Scientist: One residue stands out on this target, the bacterial cell division protein ZapA: an aspartate at the end of a helix, right after an arginine and just before a short loop. The binder is an antibody Fv, with heavy chain HC and light chain LC, each numbered sequentially.

Target sequence: MSHRVKVEIYDQPYTISGELDPEYVTQLARLVDEKMRGIARDSGTVDSVRVAVLAALAIADELESLRQEHARRDASVRERAERCLTLVERALRQSA

Starting design: VH: EVKLEESGAELVRPGASVTLSCAASGYTFSFYGIHWVKQPPVGGLEWIGTLLPIEGDTAYNQNFKGRATLTADKSSSTAYMELRSLTSEDSAVYYCTRRGAFYYSNGYYYAMYYWGQGTSVTVSS VL: DIQMTQSPSSLSASLGGKVTITCQSSQDISNDLGWYQHKPGKGPRLLIHYASKRPPDIPSRFSGSGSGRDYSFSISNLEPEDTATYYCLQDYGRPFTFGAGTKLELK

Folding the sequences together gives this model.
């Protein structure tokens, strides 16, 4: 089902059409708005294109950090599983 | 883990300049603004200004314009604040701070969250 | 500049009690307000942000409320370590401004 969702990002209105849940689209718009506001509060520039690019870089950095954290967790789970298997194999190896 | 480590205490004479440092670690330094806050011995906290390292953009409280200069060295992930023409009114503890991001089911929020331990500056007559 | 009027300037209260501190901004700041605890020798500690949101590491006895121009902060079940100075901070617009502070002492 296609929806039309009106959001405001950095004081500008946008209408977003598509099949995404309107509440989800609103949450994404809020994230982008808060990133842009944070960048603007922390810099002297008022150029909204510049602020948007810097916000996109910050979002990309956070995404890459999450990807790296997920990779570490997957490795840790595999190591624990392998240790458990080793202990079970030792317990099963009782007489021979 | 995000950490901000400030330089040690300073004792300076009136009319001199001082440069304080804030060494950042645990995050990508270039993408996050560093703010500076003054805590005088009497009175409340006062925001001095901010620097966004990636482009070197700054914004200052007008009360400090012309006397405070914010810079950064991206290679060492260190922010600096120079205070010039010091008077006894500049005796204070100075903090650096960075915003933290908070994710909740109903949204995403930013606030000053990571703080250095403070640098004491004493201007003696 | 956005002025933050914080009341009261000082409080004295008993252990286990409750205190409330208020901040009024000179304009609507859209809940861009934080509450900070400040102790000598340490950097400020964020207790409440966006007027009412509590970071995960902050005990539930700290709370905030309000909107528009009128904001409140409360501490319940007061403990000895709550002796500190408390500040509101608006970060809606530059220059970011603090309230004058509330010095809390416990008997």
């Amino acid at each position: 089902m296609s929806h039309r969702v009106k959001v405001e990002i950095y004081d500008q209105p946008y209408t977003i059409s598509g099949e995404l849940d309107p509440e989800y689209v609103t949450q994404l718009a809020r994230l982008v708005d808060e990133k842009m506001r944070g960048i603007a509060r922390d810099s002297g520039t008022v150029d909204s294109v510049r602020v948007a690019v810097l916000a996109a870089l910050a979002i990309a950095d956070e995404l890459e950090s999450l990807r790296q954290e997920h990779a570490r967790r997957d490795a840790s789970v595999r190591e624990r599983a392998e240790r458990c298997l080793t202990l079970v194999e030792r317990a099963l190896r009782q007489s021979a | 883990e995000v950490k901000l480590e400030e330089s040690g205490a300073e004792l300076v004479r009136p009319g001199a300049s001082v440069t304080l440092s804030c060494a950042a670690s645990g995050y990508t330094f270039s993408f996050y603004g560093i703010h500076w806050v003054k805590q005088p011995p009497v009175g409340g906290l006062e925001w001095i200004g901010t620097l966004l390292p990636i482009e070197g953009d700054t914004a200052y409280n007008q009360n400090f314009k012309g006397r405070a200069t914010l810079t950064a060295d991206k290679s060492s992930s260190t922010a600096y604040m120079e205070l010039r023409s010091l008077t006894s009114e500049d005796s204070a503890v100075y903090y650096c701070t960075r915003r933290g991001a908070f994710y909740y089911s109903n949204g995403y929020y930013y606030a000053m969250y990571y703080w250095g331990q403070g640098t004491s500056v004493t201007v003696s007559s | 500049d956005i002025q933050m009027t914080q009341s009261p300037s000082s409080l004295s209260a008993s252990l286990g009690g409750k205190v409330t501190i208020t901040c009024q901004s000179s304009q609507d700041i859209s809940n861009d307000l934080g509450w900070y605890q400040h102790k000598p020798g340490k950097g400020p500690r964020l207790l409440i942000h966006y007027a009412s949101k509590r970071p995960p590491d902050i005990p539930s006895r700290f709370s905030g409320s309000g909107s528009g121009r009128d904001y409140s902060f409360s501490i319940s079940n007061l403990e000895p370590e709550d002796t500190a100075t408390y500040y509101c901070l608006q970060d809606y617009g530059r220059p970011f401004t603090f309230g004058a502070g509330t010095k809390l002492e416990l008997k």

What holds the two together at the start?

Colleague: That aspartate is target D42. HC R99 forms a salt bridge with it, and HC H35 hydrogen-bonds to it. Around them, HC E55 pairs with target R50, LC D32 pairs with target R41, and HC Y108 and Y110 lie on target K35. Structures and outcomes alike come from a prediction model, not from measurement, and real binding may differ.

Scientist: The first trial is HC R99G + HC N106Y, both in CDR-H3. How does it compare with the parent?

Colleague: It is a poorer predicted binder, so the parent stays. In the parent, R99 reaches target D42, though it also sits near the like-charged R41, and N106 uses its backbone to hydrogen-bond to target R30. The variant has no dependable predicted pose, so its new contacts can't be read. Glycine has no charge to offer D42, which may contribute, but the two mutations can't be separated.

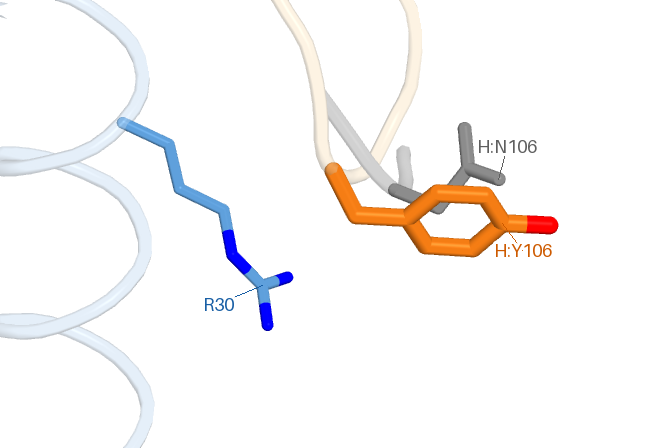
HC N106Y with target R30; the old side chain is gray, the new one orange and the target blue. The close-ups each come from a single predicted structure, whose polar contacts are dashed; the text follows the consensus of the predictions, so the two can differ.

Scientist: Next, HC E55D + LC D32Y: a shorter acid in CDR-H2, and an acid exchanged for an aromatic in CDR-L1.

Colleague: This pair outperforms the parent in silico and becomes the new parent. HC D55 keeps the salt bridge with target R50. LC D32 gives up its salt bridge with target R41, while Y32 lies against R41 and hydrogen-bonds to target E34. Tyrosine can plausibly serve both neighbors, one by its ring and one by its hydroxyl. HC L52 and D57 also gain contacts, with target L54 and G44, so the credit stays shared.

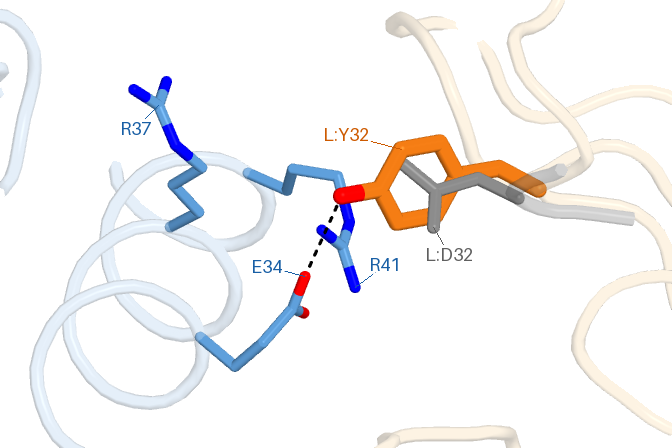
LC D32Y with target E34, R37 and R41.

Scientist: What about HC S105P, a stiffer residue in CDR-H3?

Colleague: Predicted binding is essentially unchanged, and the mutation isn't carried forward. Residue 105 hydrogen-bonds to target Q27 through its backbone both before and after. The serine side chain made no listed contact, so losing it probably costs little.

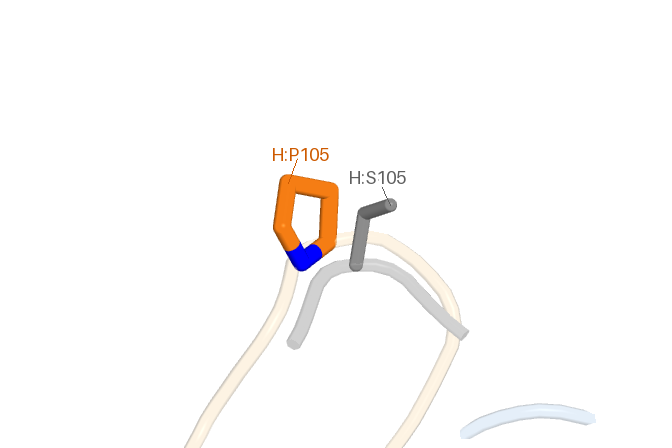
HC S105P, with no target residue close enough to be drawn.

Scientist: HC Y32R puts a positive charge in CDR-H1. Where does that rank?

Colleague: About level with the parent, which is kept. Y32 sits only loosely near target A58, D61 and E62. R32 forms a salt bridge with E62 but also comes close to target K35, a like charge, so gain and cost may offset each other. Nearby contacts reshuffle too: HC G33 and T50 gain hydrogen bonds to D42, while L52 loses its contact with L54.

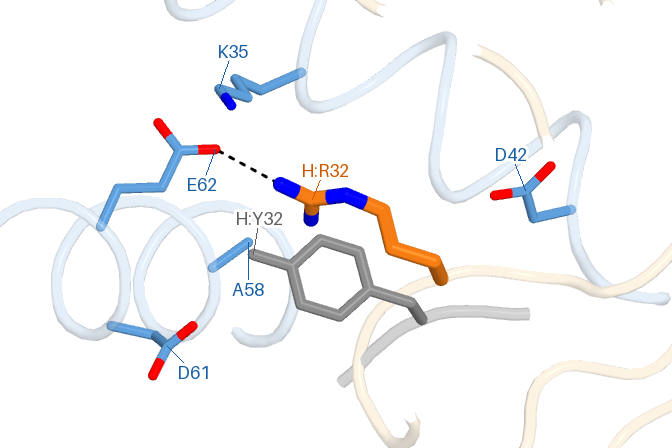
HC Y32R with target K35, D42, A58, D61 and E62.

Scientist: Now two large aromatics, HC L52F in CDR-H2 + HC R99W in CDR-H3.

Colleague: The pair ranks lower than the parent and is dropped. F52 still touches target L54 and adds D42 and S43. W99 lies against target R41 and D42, but the salt bridge from R99 to D42 is gone. A neutral ring can't replace that charge pairing, which may outweigh the added surface. HC D57 also loses its contacts with target G44, and the trial doesn't say which mutation matters more.

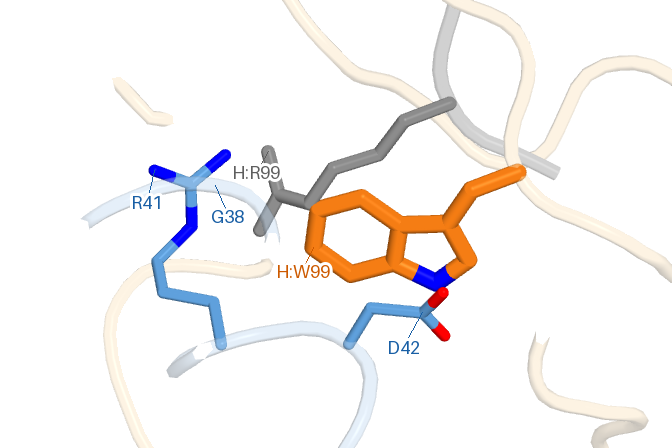
HC R99W with target G38, R41 and D42.

Scientist: HC F31L + LC R94L places a leucine in CDR-H1 and another in CDR-L3. What happens?

Colleague: It is superior by the score, by a large margin, and both mutations are carried forward. L31 keeps the contacts F31 had with target L57 and D61. R94 had hydrogen-bonded to the target backbone at A40, R41 and S43; L94 keeps only its contact with R41. Removing a positive charge beside R41 may help, despite the lost hydrogen bonds. Neither mutation was tried alone, so neither takes the credit.

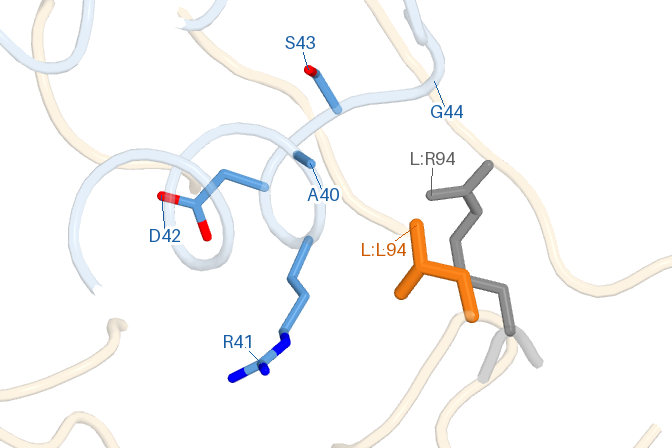
LC R94L with target A40, R41, D42, S43 and G44.

Scientist: Against that new parent, HC T28H in CDR-H1 + HC Y109Q in CDR-H3?

Colleague: Predicted binding is reduced, and the parent stands. H28 keeps the hydrogen bond to target D61 and also rests against it. Y109 had lain on target R30 and hydrogen-bonded to it; Q109 loses both contacts and sits loosely near E34. The missing aromatic contact with R30 is a plausible cause, though the histidine isn't cleared.

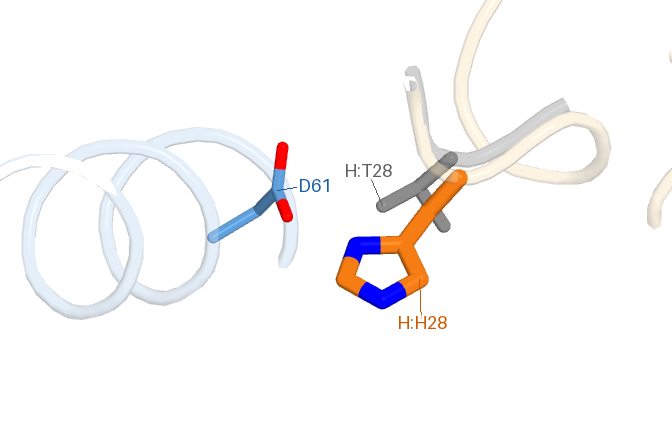
HC T28H with target D61.

Scientist: HC Y110E comes alone, an acid for an aromatic in CDR-H3.

Colleague: It is a better predicted binder and becomes the parent. That is surprising on contacts alone: Y110 lay on target E34 and K35 and hydrogen-bonded to K35, whereas E110 is only loosely near E34, K35 and G38. Its neighbor Y108 gains a backbone hydrogen bond to target R30 and contact with E34, while Y109 loses its hydrogen bond to R30. A negative charge near K35 may help, but E34 is close as well, so the contacts don't settle the reason.

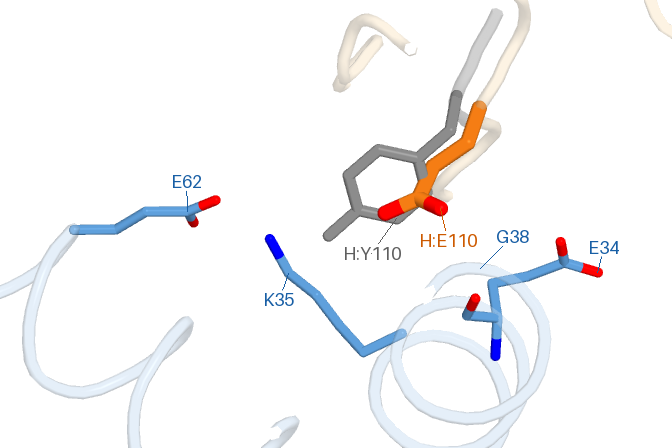
HC Y110E with target E34, K35, G38 and E62.

Scientist: HC A59F takes a very small residue in CDR-H2 to a very large one.

Colleague: It underperforms badly in silico and is rejected. A59 sits lightly by target S43 and G44, and F59 finds no lasting contact there. Meanwhile HC G33, H35 and T50 all lose their hydrogen bonds to target D42. The ring is probably too bulky for this spot and disturbs its surroundings.

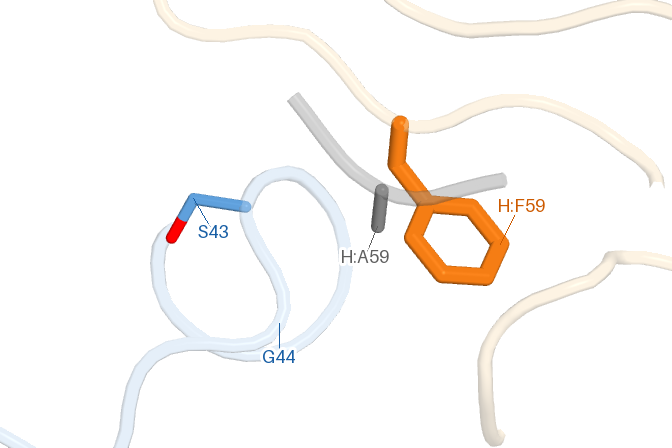
HC A59F with target S43 and G44.

Scientist: HC L31E + LC Y32V revisits two positions already changed. Is the parent affected?

Colleague: Severely: the pair ranks far lower, and the parent is kept. L31 had rested against target L57 and D61, while LC Y32 had contacted E34 and R41 and hydrogen-bonded to E34. The variant's pose is too uncertain to read new contacts from. An acid facing D61 would be expected to repel it, but valine also lacks tyrosine's ring and hydroxyl, and the trial can't divide the loss.

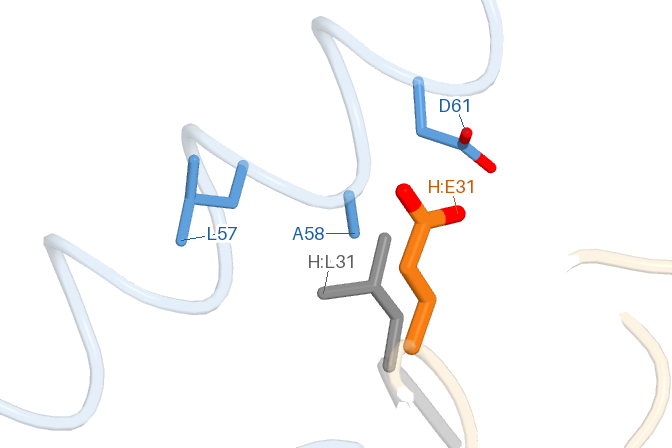
HC L31E, the variant laid onto the earlier design's pose, with target L57, A58 and D61.

Scientist: HC D55E + LC F96Q restores the longer acid in CDR-H2 and puts a polar residue in CDR-L3.

Colleague: Predicted binding is roughly unchanged, so the parent remains. E55 holds the same salt bridge with target R50 as D55. F96 had lain against target R41, and Q96 keeps no lasting contact. HC D57 and T58 also lose hydrogen bonds around target G44 and T45, while Y32 gains one to D61. Either acid apparently suits R50, though a paired trial could hide opposing effects.

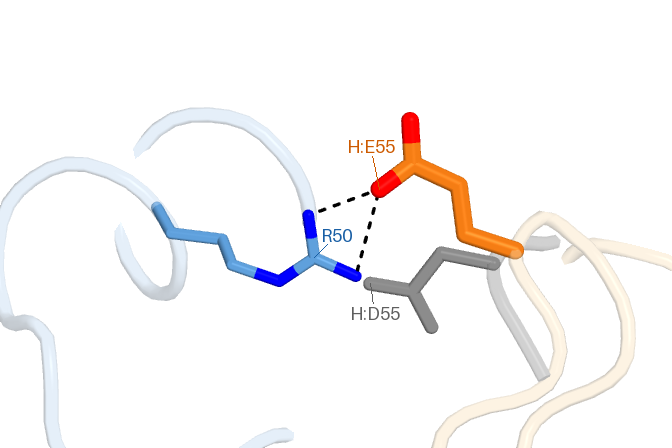
HC D55E with target R50.

Scientist: What does HC L52G + HC Y109F do, removing one side chain and only a hydroxyl from the other?

Colleague: It is inferior by the score, and neither mutation is kept. L52 had covered target D42 and S43; G52 makes only a backbone-to-backbone hydrogen bond with D42. F109 stays near target R30, but more loosely than Y109. HC D57 also loses contact with S43 and a hydrogen bond to G44. Glycine's missing side chain is a likely contributor, but not a proven one.

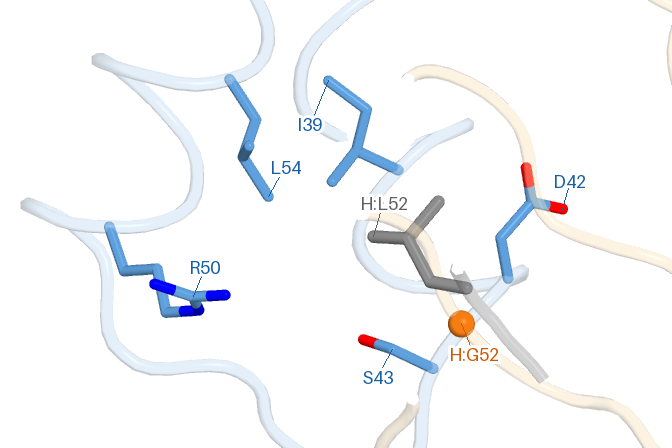
HC L52G with target I39, D42, S43, R50 and L54.

Scientist: And HC L52V + LC Y92R, a smaller aliphatic residue with an arginine in CDR-L3?

Colleague: This one ranks about equal to the parent, which is retained. V52 still covers target D42 but no longer S43. LC residue 92 is only lightly near target R41 as either tyrosine or arginine. Valine keeps some greasy surface where glycine has none, which may be why this pair holds up.

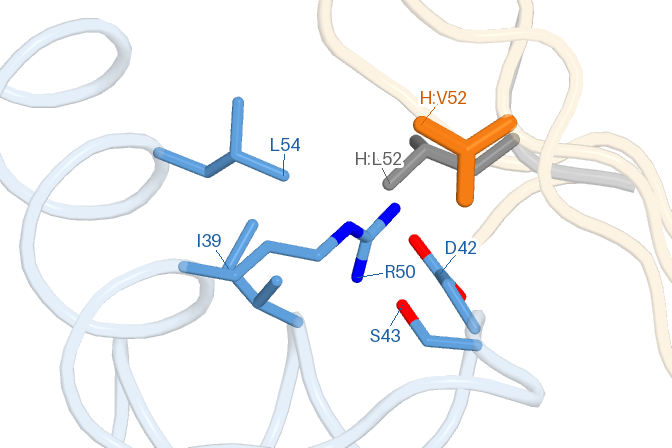
HC L52V with target I39, D42, S43, R50 and L54.

Scientist: HC Y103F + HC Y108V changes two tyrosines in CDR-H3.

Colleague: The result is a poorer predicted binder, and the parent stays. Y103 had hydrogen-bonded to target E62; F103 merely sits near it. Y108 had spanned target L31, E34 and K35, with hydrogen bonds to K35 and, through its backbone, R30; V108 touches only L31. Both replacements lack the hydroxyl, a plausible shared weakness. HC E110 also moves against E34, a like charge.

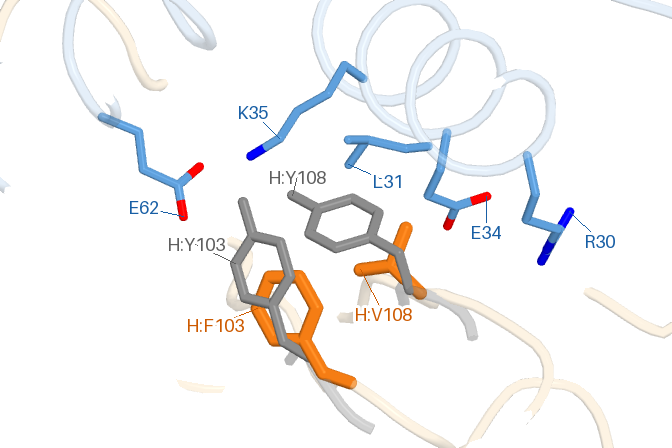
HC Y108V and HC Y103F with target R30, L31, E34, K35 and E62.

Scientist: HC Y108Q + HC Y109W keeps a polar group at one position and a large ring at the other.

Colleague: Predicted binding falls below the parent's, so the pair is set aside. Q108 is only loosely near target E34, without Y108's contacts to R30, L31 and K35. W109 leaves R30 and hovers by E34 and R41. Glutamine is polar but has no ring to cover this patch, which may matter. The whole predicted pose shifts, though, so the loss can't be pinned to either residue.

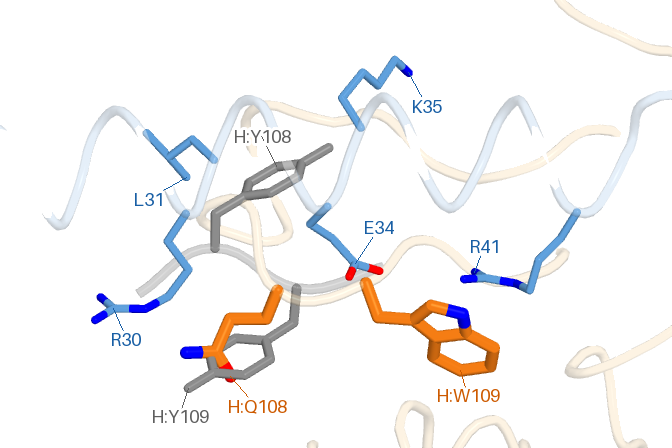
HC Y108Q and HC Y109W with target R30, L31, E34, K35 and R41.

Scientist: HC Y108E + LC Y32M, then: an acid in CDR-H3 and a flexible, greasy residue in CDR-L1.

Colleague: It ranks lower, and the parent is unchanged. E108 loses the hydrogen bond to target K35 and ends up loosely near E34, whose like charge is unlikely to welcome it. LC M32 loses the hydrogen bond to E34 and keeps only a light touch on R41. Both tyrosines gave up contacts, so the blame is shared.

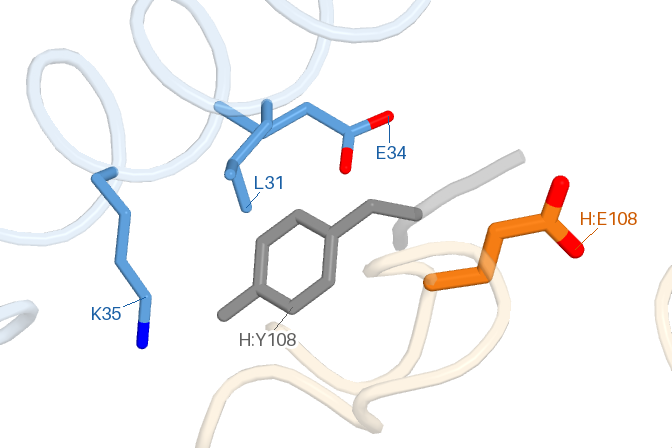
HC Y108E with target L31, E34 and K35.

Scientist: HC Y32V returns to CDR-H1 with a small aliphatic residue.

Colleague: Predicted binding stays about the same, and the mutation isn't adopted. Y32 is only loosely near target D42 and E62, and V32 is loosely near D42. With so little contact to lose, the small effect is unsurprising.

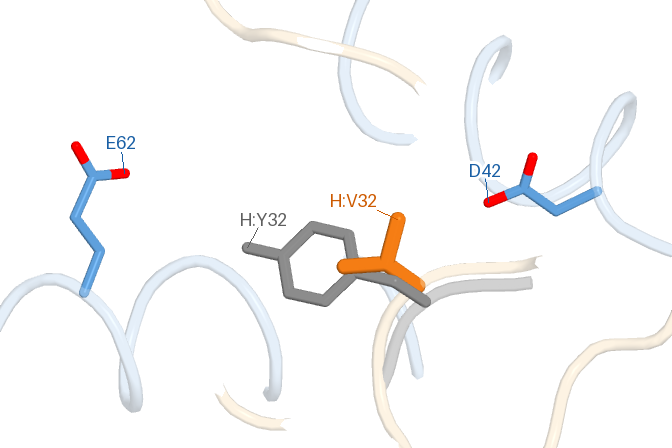
HC Y32V with target D42 and E62.

Scientist: Which design is best overall?

Colleague: The parent from HC Y110E. It carries HC F31L, E55D and Y110E plus LC D32Y and R94L, and it ranks far higher than the starting design.

Final design: VH: EVKLEESGAELVRPGASVTLSCAASGYTFSLYGIHWVKQPPVGGLEWIGTLLPIDGDTAYNQNFKGRATLTADKSSSTAYMELRSLTSEDSAVYYCTRRGAFYYSNGYYEAMYYWGQGTSVTVSS VL: DIQMTQSPSSLSASLGGKVTITCQSSQDISNYLGWYQHKPGKGPRLLIHYASKRPPDIPSRFSGSGSGRDYSFSISNLEPEDTATYYCLQDYGLPFTFGAGTKLELK

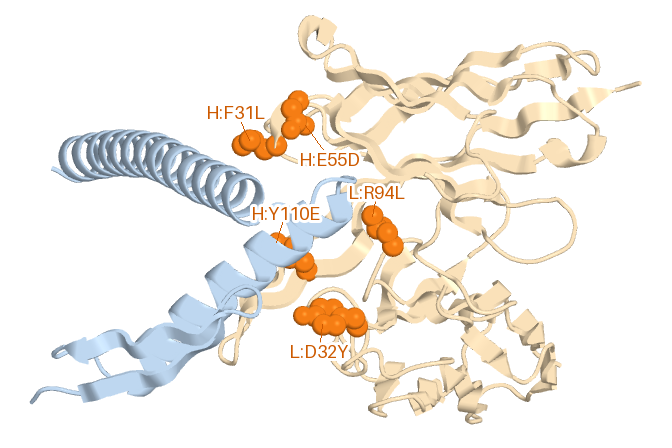
The whole final complex, with the target pale blue, the binder pale orange and the side chains that differ from the start as orange spheres.

Scientist: What does this target want from a binder?

Colleague: The predictions favor a positive charge at HC 99 for target D42: glycine and tryptophan both ranked lower there, each with a partner mutation. HC G33, H35 and T50 also hydrogen-bond to D42, but were never varied. An acid at HC 55 suits R50, with aspartate and glutamate both keeping the salt bridge. HC D57 reaches R50 and the loop at S43 to T45, also untested.

On the helix, tyrosine is favored at HC 108, where valine, glutamine and glutamate all came in losing pairs. Tyrosine at HC 109, HC 103 and LC 32 looks useful too, with the same doubt about partners. HC 52 seems to want an aliphatic side chain: valine held level, while pairs with glycine or phenylalanine fell. Leucine at HC 31 and LC 94 belongs to the largest gain, but their shares are unknown.

HC 110 favors glutamate over tyrosine, tested alone, though the reason is unclear. HC 32 and HC 105 tolerate change. The clearest thing to avoid is bulk at HC 59. An acid at HC 31, facing D61, also looks risky, though it was tried only alongside the loss of LC Y32.